User: The target is a DUF3846 domain-containing protein from Cytophagales.

Target sequence: MRLIKIDPNTQTIEYVESTGKLNSLRELIECRMIDVCARQDNGDSLTVDDEALFLEPQPFAFRFGNYGQPVHGIALLTGTDEEGRTAEPTMTLEEAQQCVEWMGNVYTSPSFTVVPLYDRVLMPGIYPN

Starting binder: MKRRRRYLVIFSPGRSFELPEGVDPREENVILVLRFNNGKIVRIDARKAFHRNRVPYVEVVED

A model of the two together, with the target as the first chain:
């Protein structure tokens, strides 16, 4: 199937061939685990490296359409079939190009919180030691 | 010098957060949460995160 690859390191947007299977997506994105973000009204979305933010340095980023957050690393624009599997995007190459704004080398930072689990509050007296 | 155990959450090479004093992730039923400013949230069951095969993981620091 034909997908659209967005590479912020080379600033390229191009058609690529894929089986649509997990191994093909991982190879094209150059990642170990994929995630899906930036869902569009037409059913298209971006498939991305789920672990990009943990890399040092983080890969270059871009913005996509009305998705208000930076997307880091290589992304594939993908559609979804009737069974929720990866399909060809509805969007054309030209439409995808109009959605992309290159951001270069930005850092998406984390904050950290510790959250206690609820079961002591909900069921007093049966809390494990 | 004898100090309470300190714990770090390692989320990338050279980057970490220290757990608050008095929190022992091996004994307490807590979830560790990384919240990135792009809206991504990563939840870590601290009791399962001492194995350093993937980031994020928890590391003990003494002295």
């Amino acid at each position: 199937m034909r997908l659209i690859k967005i590479d912020p390191n080379t600033q390229t947007i191009e058609y690529v061939e894929s089986t649509g299977k997990l191994n093909s997506l991982r190879e094209l994105i150059e990642c170990r685990m994929i995630d899906v973000c930036a869902r569009q009204d037409n059913g298209d979305s971006l498939t991305v490296d789920d672990e990009a933010l943990f890399l040092e340095p983080q890969p270059f980023a871009f913005r996509f359409g009305n998705y208000g957050q930076p997307v880091h690393g290589i992304a594939l624009l993908t559609g979804t079939d009737e069974e929720g599997r990866t399909a060809e995007p509805t969007m054309t190459l030209e439409e995808a190009q109009q959605c992309v704004e290159w951001m270069g080398n930005v850092y998406t930072s984390p904050s950290f919180t510790v959250v206690p689990l609820y079961d002591r509050v909900l069921m007093p007296g049966i809390y494990p030691n | 010098m004898k100090r309470r155990r300190r714990y770090l959450v390692i989320f990338s090479p050279g980057r970490s957060f220290e757990l608050p004093e008095g929190v022992d992730p091996r004994e307490e039923n807590v979830i560790l949460v990384l919240r990135f400013n792009n809206g991504k949230i990563v939840r870590i069951d601290a009791r399962k995160a001492f194995h350093r095969n993937r980031v994020p993981y928890v590391e003990v620091v003494e002295d």

All structures and binding effects here are computed, not measured.

The binder's F17 rests on target P110, S111 and F112, while its N37 touches T108 and hydrogen-bonds to S109. What's the binding outcome of F17N+N37P?

Reply: A large predicted reduction, with no reliable bound structure. Asparagine gives up an aromatic surface and proline lacks a backbone NH, so either change could be responsible. The starting binder stays the parent.

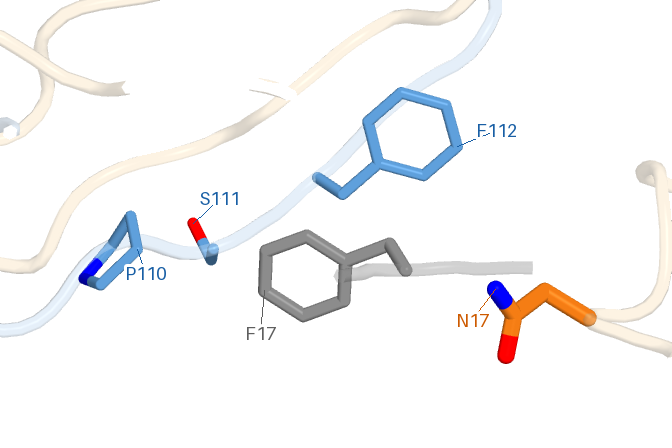
F17N on the parent's pose near target P110, S111 and F112, with the old side chain gray, the new one orange and target residues blue. Dashes in these pictures mark polar contacts in a single prediction; the description keeps to bonds found in a majority of the models.

User: Binder R15, on strand 2, forms a salt bridge with target E56 and hydrogen-bonds to Y107; binder V55 touches F54. Before I order R15M+V55L, does it hurt binding?

Reply: No, it's predicted to help, and this mutant becomes the parent. M15 lies against target F54 and P110, L55 has no lasting contact, and binder L34 gains F54. Added nonpolar packing may offset the lost salt bridge, though neither change is tested alone.

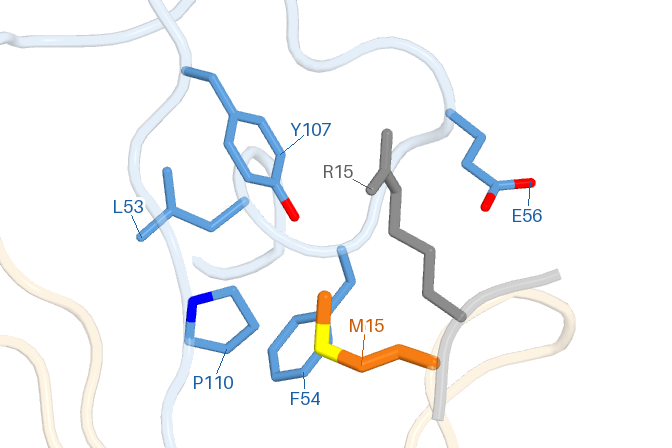
R15M with target F54, E56, Y107 and P110.

User: In one binder loop, N37 bonds to target S109, and N38 touches Q69 and T108. Would N37P+N38S be a stronger or weaker candidate?

Reply: Much weaker, the prediction suggests, and no convincing complex forms. Proline probably disrupts the hydrogen bonding to S109, although serine may contribute.

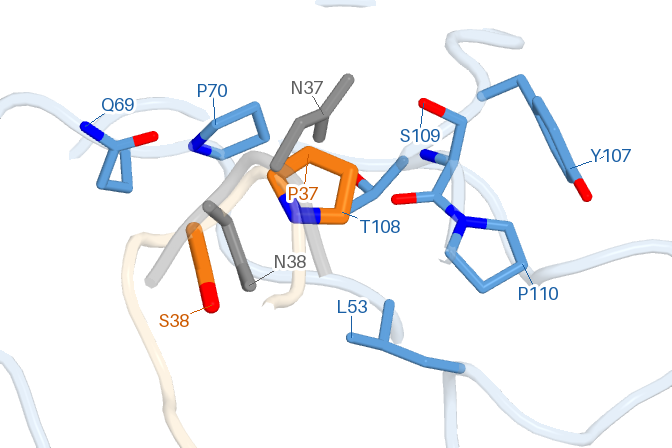
N37P+N38S on the parent's pose, near target Q69, T108 and S109.

User: Binder V33, on strand 3, pairs its backbone with target T113, and N38 meets target Q69 and T108. What does V33M+N38D do?

Reply: It sharply reduces predicted binding, leaving the binder's placement uncertain. Losing a strand-favoring valine might loosen the pairing, or the new charge might suit the loop poorly.

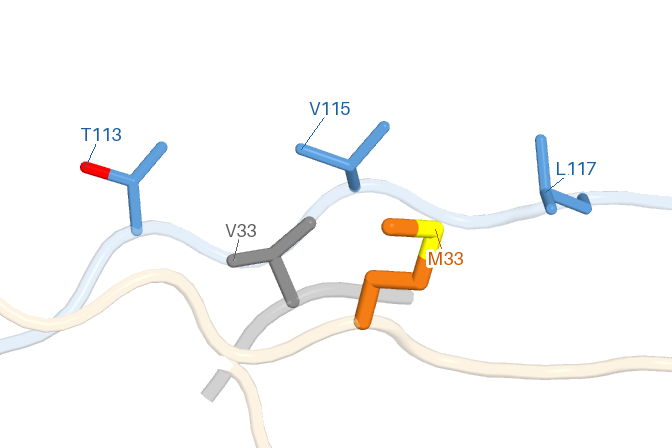
V33M with target T113, V115 and L117.

User: Binder S12, on strand 1, sits against target F54. Does S12Y hurt binding?

Reply: Yes, predicted binding suffers badly. No dependable pose emerges, but a likely explanation is that the space beside F54 fits serine and cannot take a tyrosine ring.

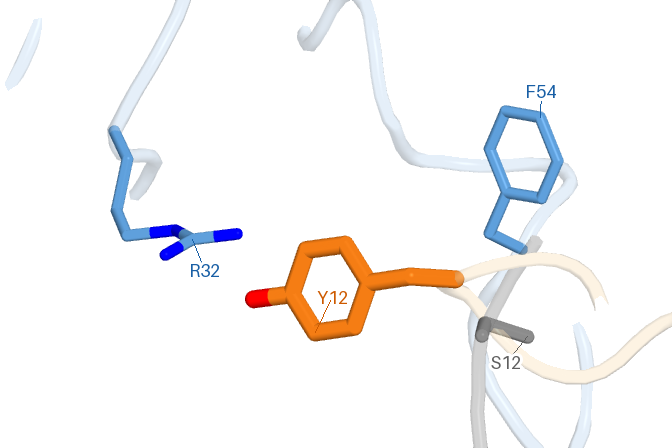
S12Y on the parent's pose, near target R32 and F54.

User: Binder I31 and R35 make backbone hydrogen bonds to target V115 and S111, and I31 also touches L117. Would I31Y+R35L be stronger or weaker?

Reply: Neither; it's predicted to be about equivalent, so the parent stays. Y31 and L35 keep those contacts, while binder V33 gains packing on target T113 and V115, and binder L32 loses V114. Both positions probably tolerate these changes because they bond through the backbone.

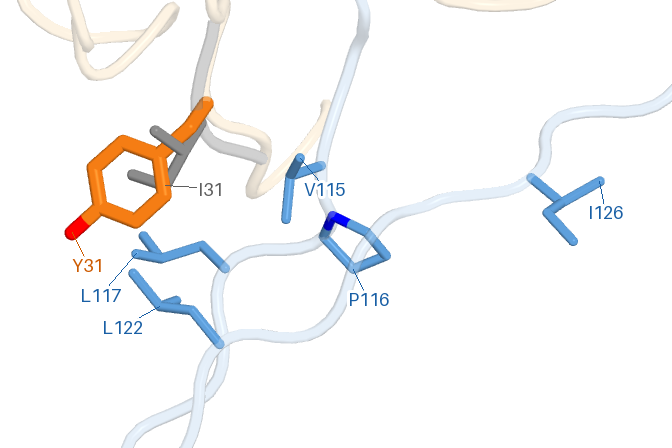
I31Y with target V115, P116 and L117.

User: Binder F17 now covers target P110 and F112, and N37 still bonds to target S109. What's the outcome of F17P+N37P?

Reply: A steep drop in predicted binding, with no trustworthy pose. Proline at 17 removes the aromatic ring and likely distorts strand 2, on top of any damage at 37.

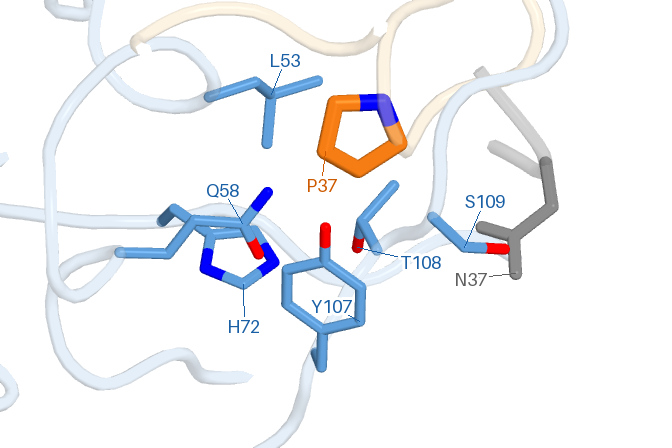
N37P on the parent's pose, near target Y107, T108 and S109.

User: Binder V23 sits in a loop without a consistent target contact, while V33 pairs with target T113. Before I order V23F+V33K, does it hurt?

Reply: Yes, severely, in the prediction, and the binder finds no clear placement. Lysine may suit the pairing strand poorly, or phenylalanine may disturb the binder's own fold; the contacts don't settle it.

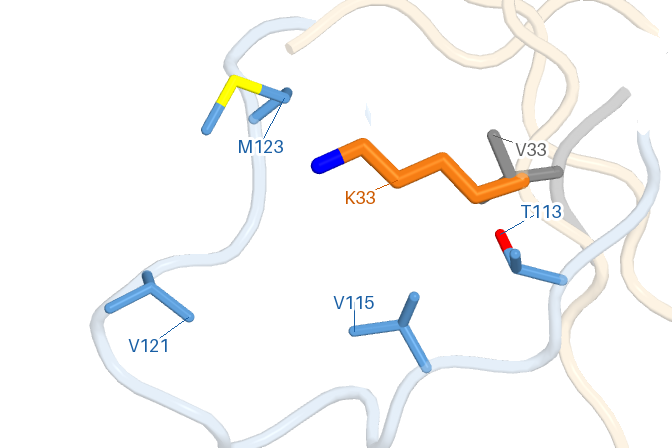
V33K on the parent's pose, near target T113 and V115.

User: Back to binder N37 and N38, which meet target Q69, T108 and S109. Would N37P+N38D be stronger or weaker?

Reply: Far weaker as modelled, without a credible complex. Every mutant containing N37P fares this way, which casts suspicion on the proline, although it never appears alone.

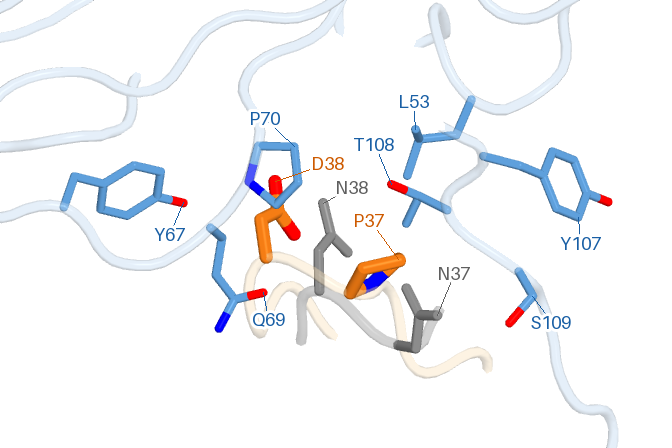
N37P+N38D on the parent's pose, near target Q69, T108 and S109.

User: Binder F36, on strand 3, nestles among target L53, F54, T108 and P110, and binder K48 touches N129 from a loop. What's the outcome of F36Q+K48T?

Reply: A large predicted reduction, with the pose unresolved. Polar glutamine probably fills that mostly nonpolar site poorly, though K48T could share the blame.

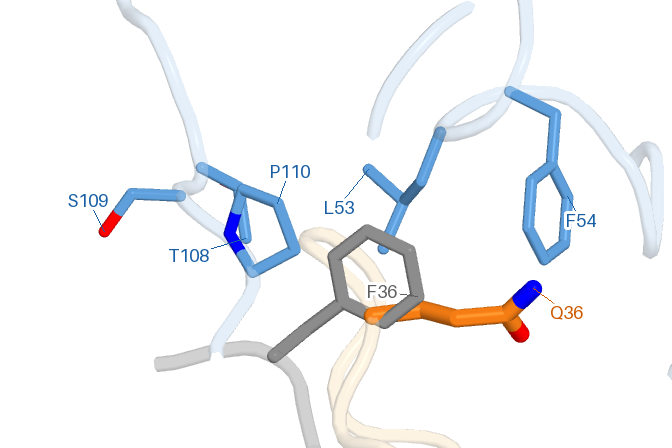
F36Q on the parent's pose, among target L53, F54, T108 and P110.

User: Binder L34, also on strand 3, contacts target F54, P110 and F112, while N37 bonds to target S109. Does L34N+N37Y hurt binding?

Reply: Yes, computed binding falls a long way, and no firm pose remains. Asparagine puts a polar group into a hydrophobic cluster, and tyrosine may be too bulky for the loop.

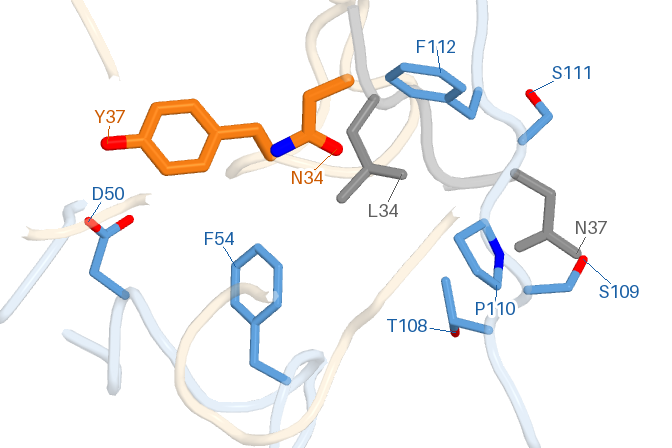
L34N+N37Y on the parent's pose, near target F54, S109, P110 and F112.

User: Binder V42, on strand 4, leans on target F54. Would V42G be stronger or weaker?

Reply: Much weaker, by the prediction, with no well-defined complex. Glycine removes the side chain that meets F54 and may also destabilize the strand.

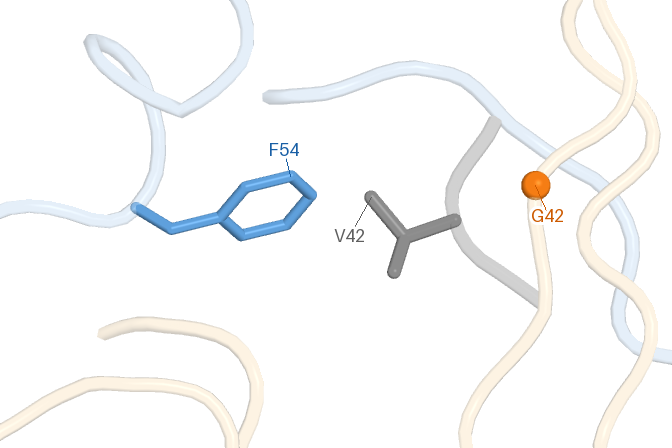
V42G with target F54.

User: Binder L32, on strand 3, touches target F112 and V114; binder N37 touches T108 and bonds to S109. What's the outcome of L32M+N37D?

Reply: A predicted improvement, making this the parent. M32 keeps only F112, while D37 lies against S109 and retains the backbone pairing with it. These contacts don't explain the gain, though aspartate, close to asparagine in shape, plausibly preserves the loop.

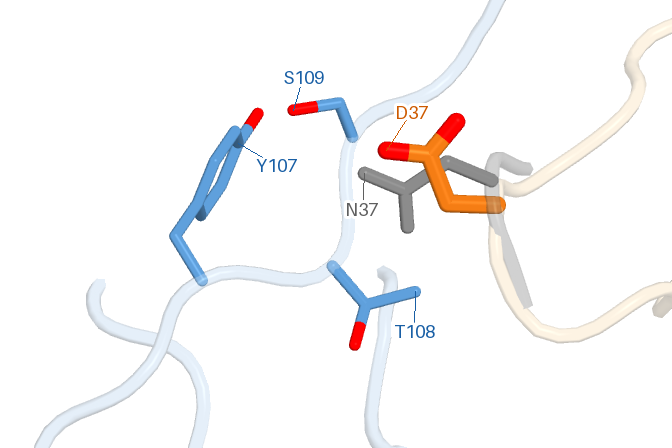
N37D with target Y107, T108 and S109.

User: Binder M15 touches target F54 and P110, and binder F36 sits among L53, F54, T108 and P110. Before I order M15R+F36Y, does it hurt?

Reply: No, it's expected to help, and both changes carry forward. R15 regains the E56 salt bridge and Y107 packing, while Y36 keeps the ring's contacts and adds target S109. Binder P13 also returns to E56. The restored charge pair, the larger ring contact or both could account for it.

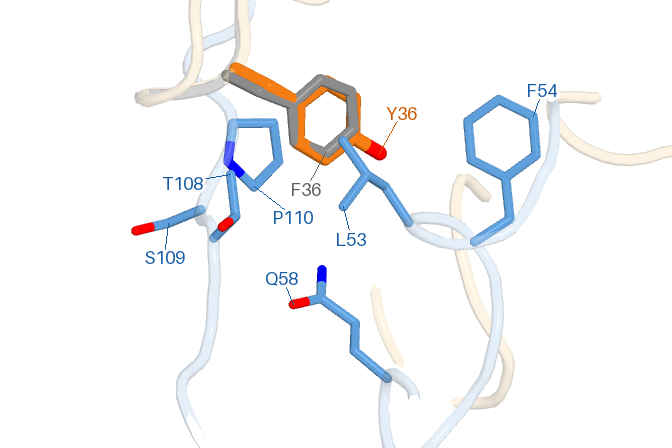
F36Y with target L53, F54, T108, S109 and P110.

User: That P13 rests on target E56 from the loop between strands 1 and 2. Would P13Q be stronger or weaker?

Reply: Far weaker, the prediction indicates. Q13 only grazes E56, binder S12 gains a hydrogen bond to it, and binder D37 loses one to target S109. Proline's rigidity probably holds this turn in a useful shape.

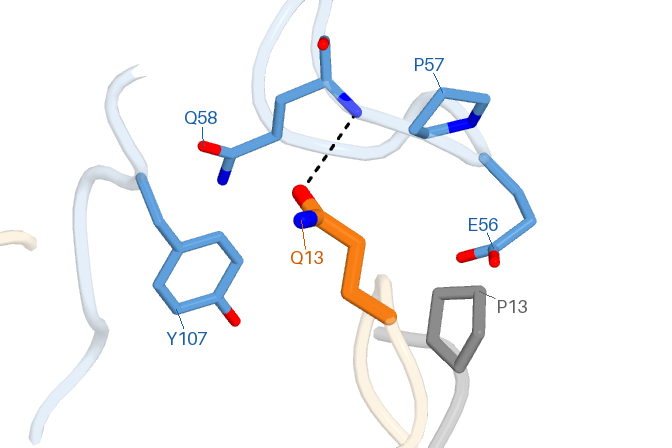
P13Q near target E56, P57 and Q58, with the parent laid onto the mutant's pose.

User: Binder M32 touches only target F112. What's the outcome of M32L?

Reply: An improvement in predicted binding, so this becomes the parent. L32 reaches both F112 and V114, suggesting that branched leucine fits better here. It also hints that N37D drives the gain in L32M+N37D.

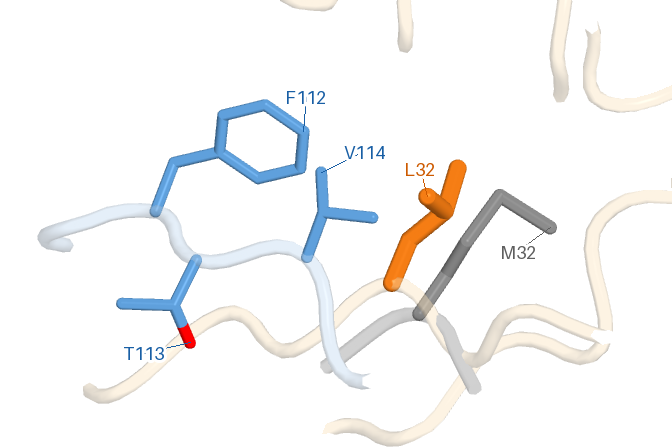
M32L with target F112, T113 and V114.

User: Binder V9, on strand 1, touches target F112, and binder R15 engages E56 and Y107. Does V9I+R15V hurt binding?

Reply: Yes, heavily, as modelled, and the pose becomes unreliable. Valine at 15 has neither arginine's charge nor methionine's reach, and isoleucine could crowd F112.

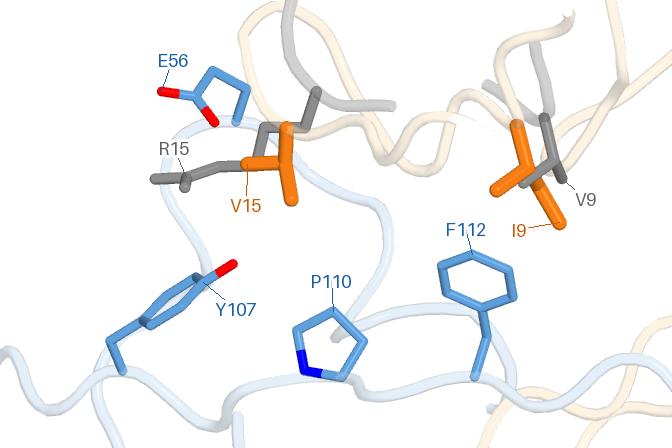
V9I+R15V with target E56, Y107, P110 and F112.

User: Binder F17 spans target P110, S111 and F112, and L19, in the following loop, also touches F112. Would F17I+L19F be stronger or weaker?

Reply: Much weaker in the prediction. I17 keeps only F112, F19 shifts to target V114, and binder L32 loses V114. A ring at 19 apparently cannot replace the one at 17, and may displace L32.

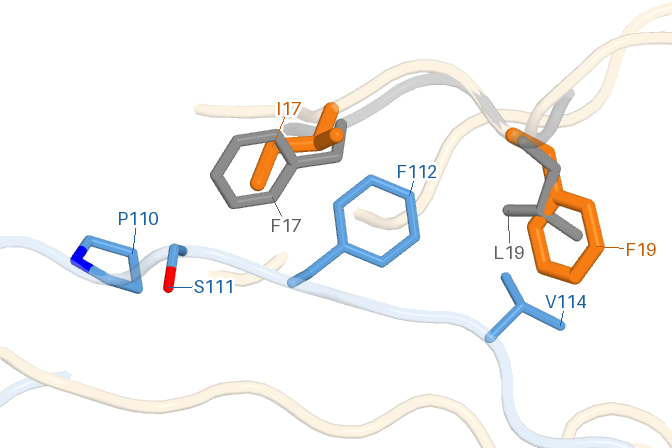
F17I+L19F with target P110, S111, F112 and V114.

User: Binder R15 still pairs with target E56 and lies against Y107. What's the outcome of R15Y?

Reply: A large predicted reduction, with no settled pose. Losing the salt bridge is probably only part of it, since methionine is tolerated in an earlier parent. The position seems to need a long, flexible side chain.

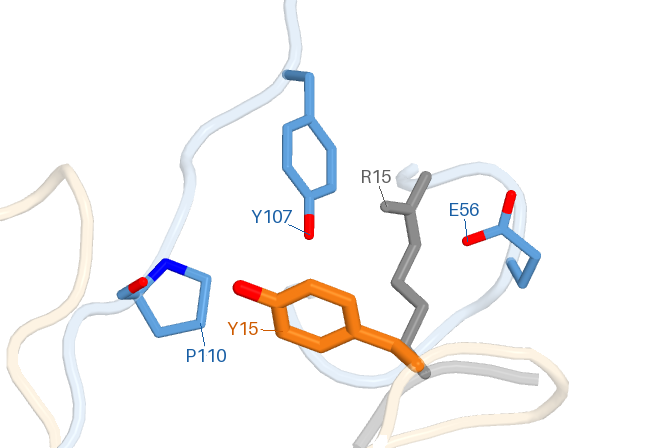
R15Y on the parent's pose, near target E56, Y107 and P110.

User: Which design comes out best, and what does this target want from a binder?

Reply: The best is the parent left after M32L: MKRRRRYLVIFSPGRSFELPEGVDPREENVILVLRYDNGKIVRIDARKAFHRNRLPYVEVVED

It differs from the start by F36Y+N37D+V55L and is predicted to bind far better, with a confidently modelled interface in which L55 touches target F54.

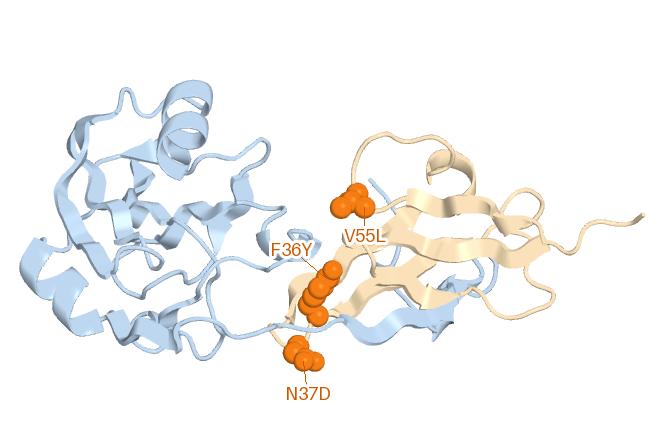
The final complex, with the target pale blue, the binder pale orange and side chains that differ from the start as orange spheres.

The predictions favor a binder whose strand 3 and flanking loops pair with target S109 to L117, through the backbones of binder positions 29, 31, 33, 35 and 37. Positions 31 and 35 accept the side chains tried, while valine is the safest choice at 33, and aspartate or asparagine at 37.

They also favor closely fitted nonpolar packing around two target phenylalanines. Binder V9, F17, L19, L32 and L34 surround F112, with leucine preferred to methionine at 32. Around F54, the binder does best with an aromatic ring at 36, valine at 42 and a small residue at 12. Near target E56, proline is favored at 13 and a long, flexible residue at 15, arginine in the best design.

The changes to avoid are tyrosine at 12 or 15, glutamine at 13 and glycine at 42, each predicted to be very costly alone. Proline at 17 or 37 and polar replacements at 17, 34 or 36 also look unfavorable, though that evidence comes only from paired changes.